The binder covers a mostly helical surface of an MmcQ-like protein, where nonpolar side chains lie among glutamates and a few arginines. All structures and binding effects here are computed predictions, not measurements.

Target sequence: MVTGDEVRAFASTLPRAYEALVRDRIKFRVGQIVFVALSADETLMGFAFPREQREALIAAEPGKFLLPEPSDLRFRWVRCRLAAIDAEEMRELVVEAWRMCVPMKVWTAYLETHPL

Starting design, a 66-residue minibinder: QLYMSPLMKRVVKAYLKYILPKLLAAGISIEEEEEEEEEDEEAGATRSARRMQRAFLRYARRQLAQ

This is the structural model for those sequences.
Amino acid sequence: MVTGDEVRAFASTLPRAYEALVRDRIKFRVGQIVFVALSADETLMGFAFPREQREALIAAEPGKFLLPEPSDLRFRWVRCRLAAIDAEEMRELVVEAWRMCVPMKVWTAYLETHPL
Amino acid sequence: QLYMSPLMKRVVKAYLKYILPKLLAAGISIEEEEEEEEEDEEAGATRSARRMQRAFLRYARRQLAQ
């Protein structure tokens, strides 16, 4: 069980990440790229994830992971149920999503002091 | 090579278990692709995503070889 506040607190710590409010939904961006988004009721966390790999997540844990809305299927994106994850898994998902959105130099420097 | 996080290692195991058999049954190759990405305004993020996908596939192939 992870809350939207816990997601917000952690995502805000990542280099170059910033919070934005878009149509009543909290999102986290690097530049123009959204890497994490909370549903309006904060029960779901959307996060950047390779399209080629998201089916594997869902197949392994269909109660935890689900496809994005149809309009988002073309993006590198997947959603999870915050009630089904813990803080450690939340941090892993958020860091991996953020890692897709920054240059290699930025994320390697981060991981040197924040190993997963 | 690049760090494979505990999350990504779990994803590789799930891929090998649930996805790869379907692809092989359908005759689809799991070789690395030198895919022509559409031109986009997020070139830095695209390069990072491609590096991660290549690392994923290399790790998956090593797991199959064991």

On the binder's first helix, Leu7 rests against target Leu93, Val11 meets target Phe49 and Leu57, and Arg10 forms salt bridges with target Glu89 and Glu92. On its third helix, Ser48, Ala49 and Met52 gather around target Met100. Below, residues belong to the binder unless marked as the target's.

With lysine in place of Leu23, proline in place of Ala43 and threonine in place of Gln53, the binder is expected to bind about as tightly. Position 23 stays off the target, and Pro43, in a loop, only grazes target Ile33. Thr53, on the third helix, trades a hydrogen bond with target Gln53 for faint contacts. The starting design stays.

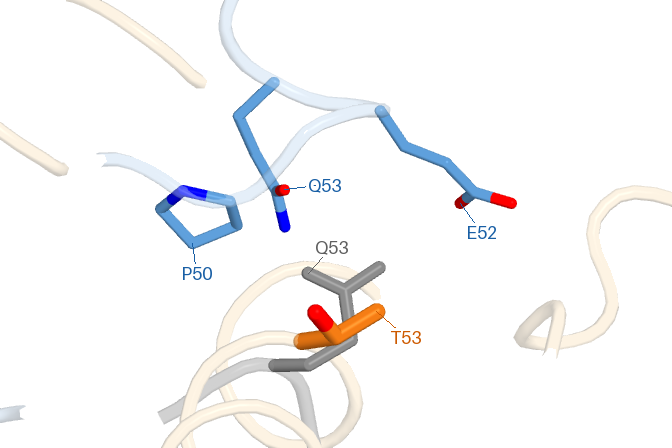
Threonine in place of Gln53, with the old side chain gray, the new one orange, and target Pro50, Glu52 and Gln53 blue. Here and below, any dashes link polar atoms that lie close in one sampled model; the discussion ignores those that don't recur across predictions.

Putting lysine in place of Ser5 and tyrosine in place of both Arg10 and Ile19 shifts predicted binding unfavorably. Ser5 hydrogen-bonded to target Glu96, Arg10 paired with glutamates, and Ile19 lay against target Glu55 and Ala56. The variant has no reliable pose, so lost charge pairing is only a possible cause.

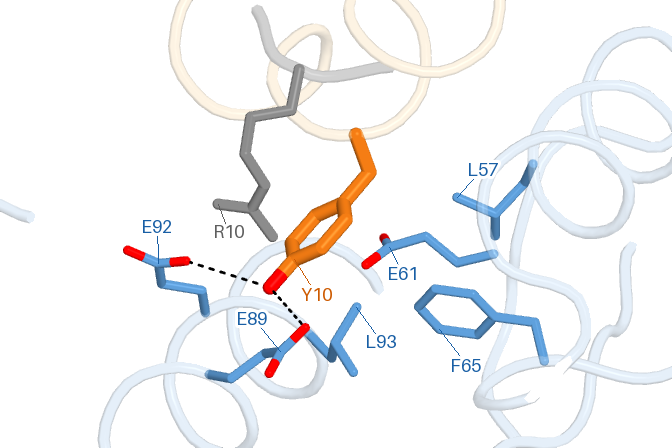
Tyrosine in place of Arg10, near target Glu61, Phe65, Glu89 and Glu92.

With glutamine in place of Tyr3, methionine in place of Arg10 and lysine in place of Ser48, computed affinity is lower than the starting design's. The pose is uncertain, but methionine cannot form salt bridges. Tyr3's contacts with target Leu111 and Leu116 and Ser48's hydrogen bond to the backbone of target Val102 may also suffer.

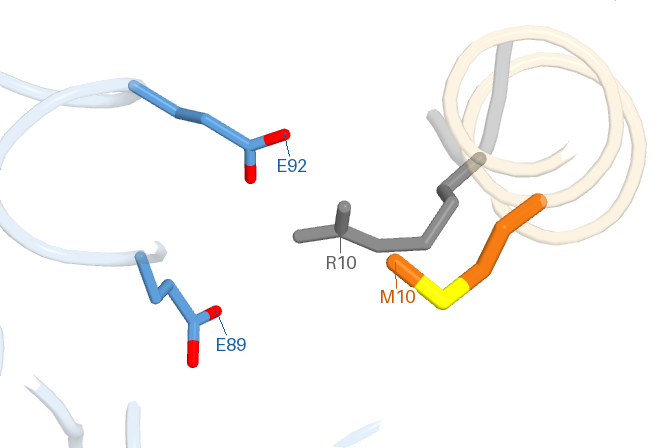
Methionine in place of Arg10, overlaid on the earlier pose beside target Glu89 and Glu92.

In this binder, methionine in place of both Leu7 and Phe56, with glycine in place of Ala45, reduces predicted binding. The original residues lay against target Leu93, Gln53 and Ile33, respectively. More flexible replacements may fit less snugly, though the variant cannot be placed with confidence.

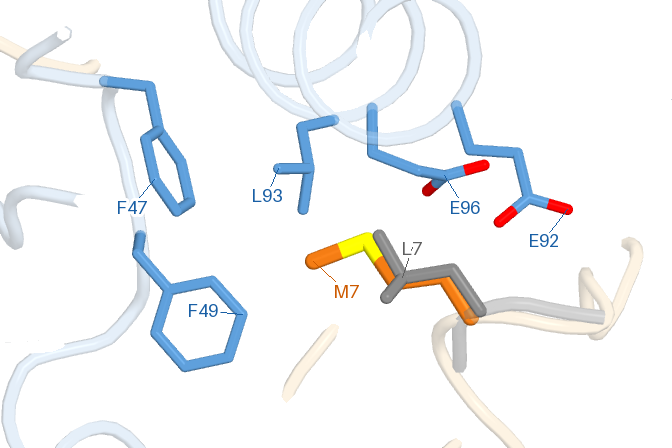
Methionine in place of Leu7, near target Phe49, Glu92, Leu93 and Glu96.

Lysine in place of Leu23, threonine in place of Ser29 and phenylalanine in place of Leu57 are together expected to strengthen the complex. None of the old residues touched the target steadily, and among the new ones only Lys23, on the first helix, brushes target Glu52. The contacts do not explain the gain. This becomes the best design so far.

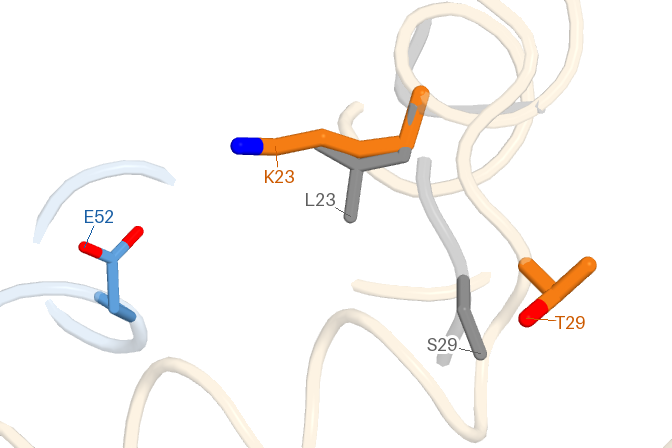
Lysine in place of Leu23 and threonine in place of Ser29, with target Glu52.

Arginine in place of Glu33: essentially no change in predicted binding. This second-helix glutamate sat near the like charge of target Glu52, whereas arginine finds no steady partner. The replacement is not kept.

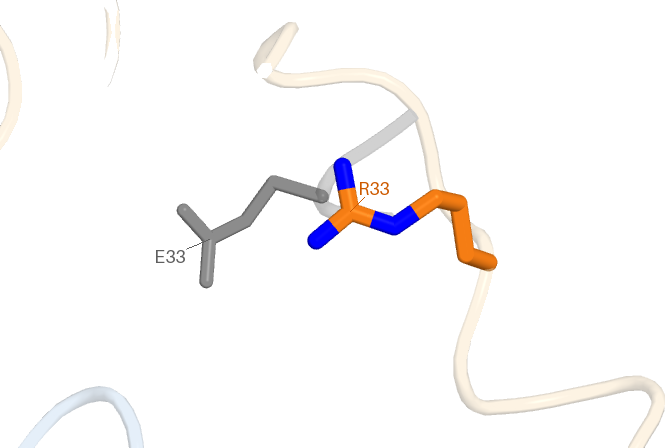
Arginine in place of Glu33, with the old binder overlaid on the new pose and no target residue close by.

With aspartate in place of Glu33, the binder is expected to bind about as tightly as the best design so far. The shorter acid also avoids target Glu52, suggesting that this repulsion costs little. Glu33 stays.

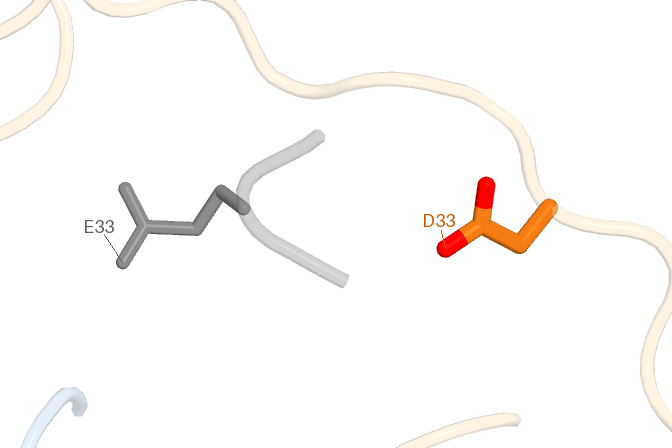
Aspartate in place of Glu33, with the old binder overlaid on the new pose and no target residue in range.

Threonine in place of Gln53, introduced alone into the best design so far, shifts predicted binding favorably. A hydrogen bond to target Gln53 gives way to a glancing touch, which does not explain the improvement. The same replacement was part of a neutral trio earlier, so its setting may matter. Thr53 is carried forward.

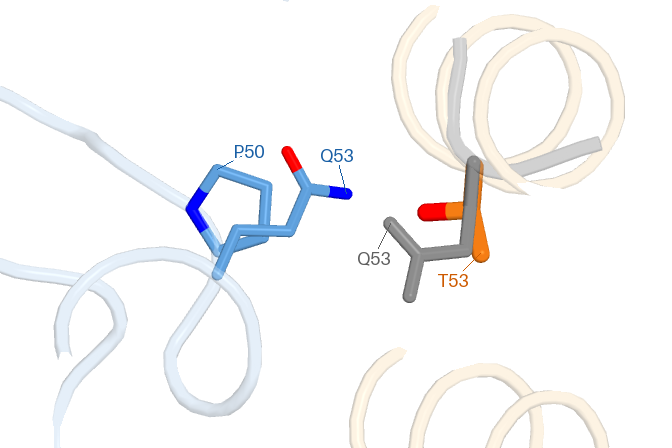
Threonine in place of Gln53, beside target Pro50 and Gln53.

With histidine in place of Val11, tyrosine in place of Glu37 and valine in place of Ser48, modelled affinity is far lower. His11 keeps valine's contacts and hydrogen-bonds to target Gln53, but sets a polar ring against nonpolar target Phe49 and Leu57. Tyr37 and Val48 still touch the target but lose hydrogen bonds to its backbone at Glu52 and Val102, respectively. Any of these could contribute.

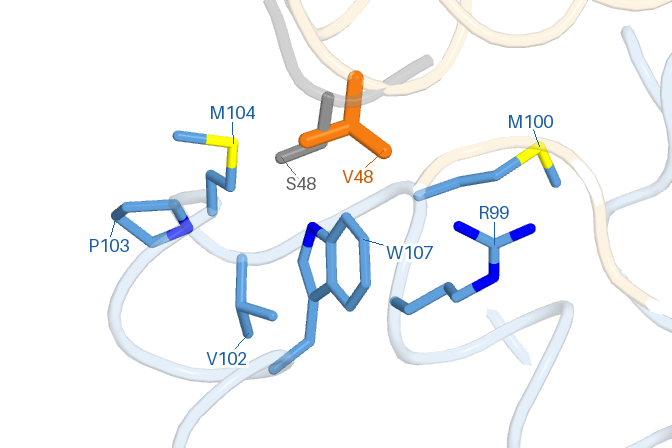
Valine in place of Ser48, near target Met100, Val102 and Trp107.

In this binder, tyrosine in place of Ser5, lysine in place of Glu37 and aspartate in place of Gly44 greatly reduce predicted binding. The originals made hydrogen bonds with target Glu96, Glu52 and Arg76, respectively. No dependable pose emerges, but those bonds may be lost, and the loop may need glycine's backbone freedom.

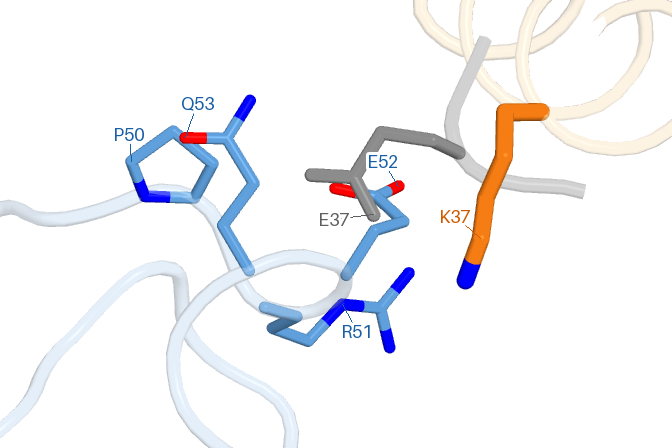
Lysine in place of Glu37, near target Pro50, Arg51, Glu52 and Gln53.

Glycine in place of Leu2 is expected to strengthen the complex. Leu2, near the chain's start, initially touched target Trp107, but by now has no steady contact, and neither does glycine. Met8 gains a contact with target Phe49, though the cause of the improvement is unclear. Gly2 is kept.

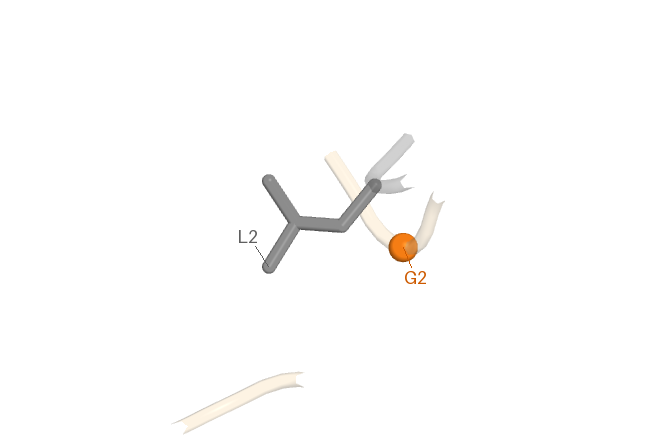
Glycine in place of Leu2, with no target residue near enough to show.

Alanine in place of Glu37, aspartate in place of Glu42 and proline in place of Ala43: a better binder, by prediction. Ala37 gives up a hydrogen bond to target Gln53 but still touches target Glu52, now without a like charge. Asp42 forms a salt bridge with target Arg76 that Glu42 lacked, while Pro43 has no steady contact. Thr53 and Phe57 also settle against target Glu52, the threonine adding a hydrogen bond. Better charge matching plausibly helps, and all three replacements are carried forward.

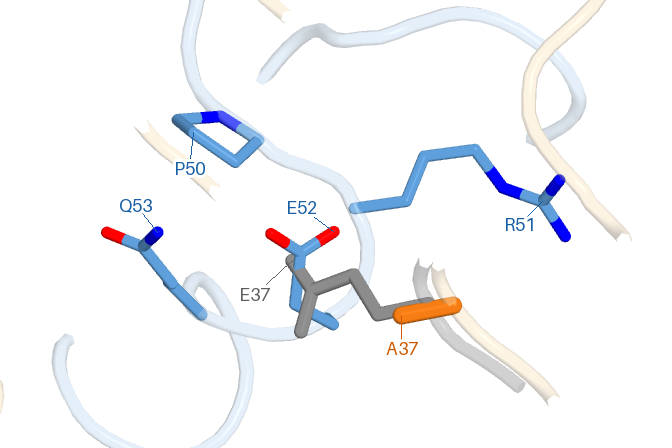
Alanine in place of Glu37, near target Pro50, Arg51, Glu52 and Gln53.

With histidine in place of Phe57, the binder is expected to bind less tightly. Phenylalanine lay against target Glu52, which the smaller, more polar ring hardly reaches. Ala37 and Thr53 lose their hold on that residue too, suggesting that Phe57 steadies the whole cluster. Phe57 stays.

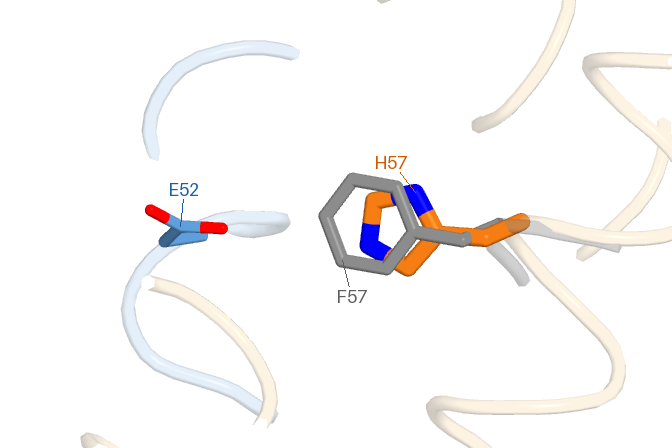
Histidine in place of Phe57, beside target Glu52.

Putting tyrosine in place of both Ala37 and Met52, with valine in place of Ala49, shifts predicted binding sharply for the worse. Tyr37 adds hydrogen bonds to the target backbone, and Val49 reaches target Arg76. However, Tyr52 exchanges contact with target Glu96 for target Gln53, and Thr53 leaves target Glu52. The extra bulk may disturb a close fit despite the new contacts.

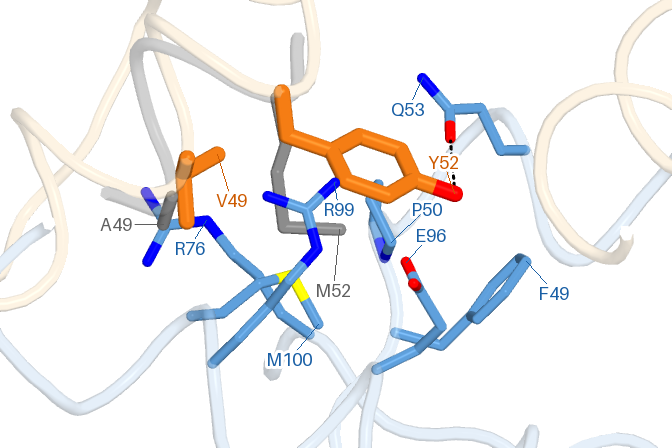
Tyrosine in place of Met52 and valine in place of Ala49, near target Pro50, Arg76, Arg99 and Met100.

With leucine in place of Lys23, threonine in place of Ala49 and glutamine in place of Thr53, computed affinity is far lower. Position 23 has no steady contact either way. Position 49 shifts from target Met100 to target Arg76. Gln53 still hydrogen-bonds to target Glu52, but neither it nor Phe57 nestles against that residue, so the third helix may be seated less well.

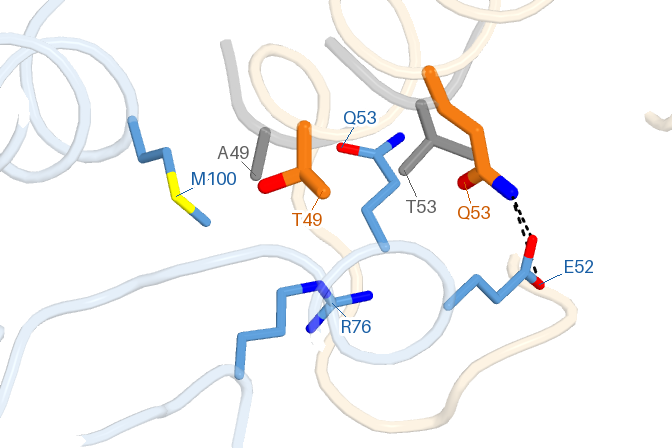
Glutamine in place of Thr53 and threonine in place of Ala49, near target Glu52, Gln53, Arg76 and Met100.

In this binder, phenylalanine in place of Ile19, valine in place of Thr46 and glutamate in place of Met52 greatly reduce predicted binding. Ile19 touched target Glu55 and Ala56, and Thr46 hydrogen-bonded to the backbone of target Met100. Met52 lay among target Pro50, Glu96, Arg99 and Met100, where burying a charge could be costly. Without a trustworthy pose, that remains conjecture.

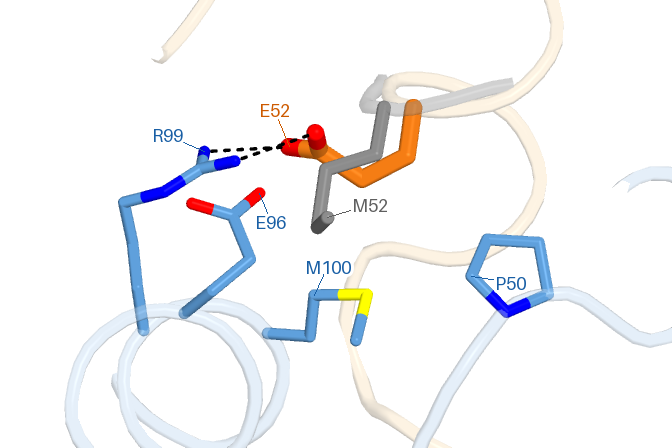
Glutamate in place of Met52, near target Pro50, Glu96, Arg99 and Met100.

Arginine in place of Ala45, leucine in place of Ala49 and valine in place of Met52 are expected to weaken the complex severely. Arg45 puts a positive charge near target Arg76, which alanine only brushed. Leu49 leaves target Met100 for target Pro50 and Arg76, and the shorter Val52 retains only target Met100. Repulsion and poorer fit may both contribute.

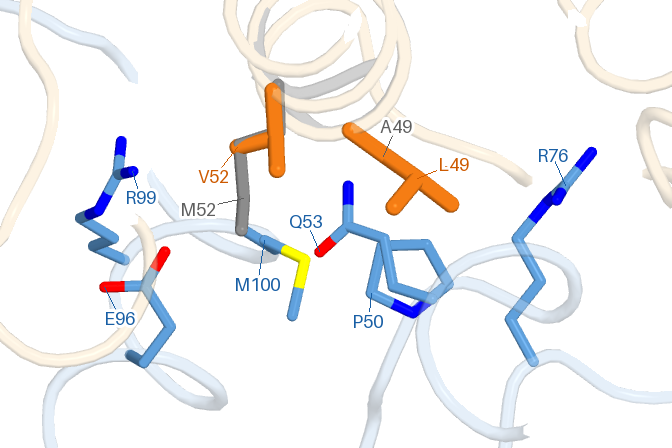
Valine in place of Met52 and leucine in place of Ala49, near target Pro50, Arg76 and Met100.

The best design overall carries Gly2, Lys23, Thr29, Ala37, Asp42, Pro43, Thr53 and Phe57. It is predicted to bind far better than the start, through a confidently modelled interface.

Final sequence: QGYMSPLMKRVVKAYLKYILPKKLAAGITIEEEEEEAEEDEDPGATRSARRMTRAFFRYARRQLAQ

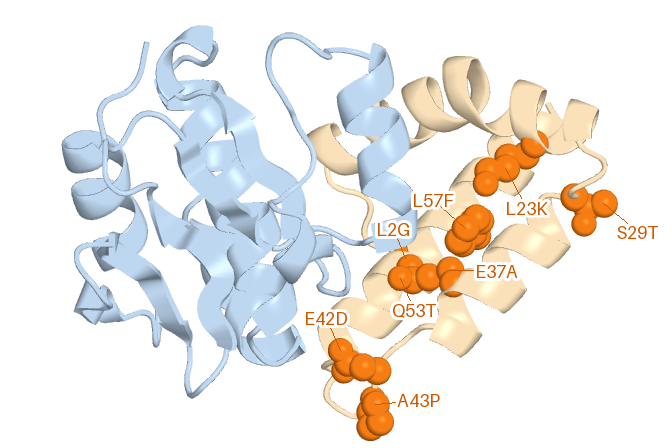
The final complex, with the target pale blue, the binder pale orange and side chains that differ from the start as orange spheres.

The predictions favor a binder whose first helix offers hydrophobic side chains, with Leu7, Val11, Ala14, Tyr18 and Ile19 covering the target around its Leu93, Phe49, Ala56 and Ala60. Polar partners accompany them: Ser5 for target Glu96, Arg10 for target Glu92, and Asp40 and Asp42 for target Arg51 and Arg76. The small hydroxyl-bearing Thr46 and Ser48 hydrogen-bond to the target's backbone.

Around target Met100, the predictions favor a small residue at 49 and a long, flexible, nonpolar one at 52. Around target Glu52, they favor Ala37, Thr53 and Phe57, with single replacements supporting the latter two. They also favor glycine at 2, for no evident reason. They discourage histidine at 57, added bulk at 37 or 49, positive charge beside target Arg76, and giving up Ser5, Arg10, Ser48 or Met52. Apart from the one about position 57, these warnings come from combined replacements, so each position's share remains uncertain.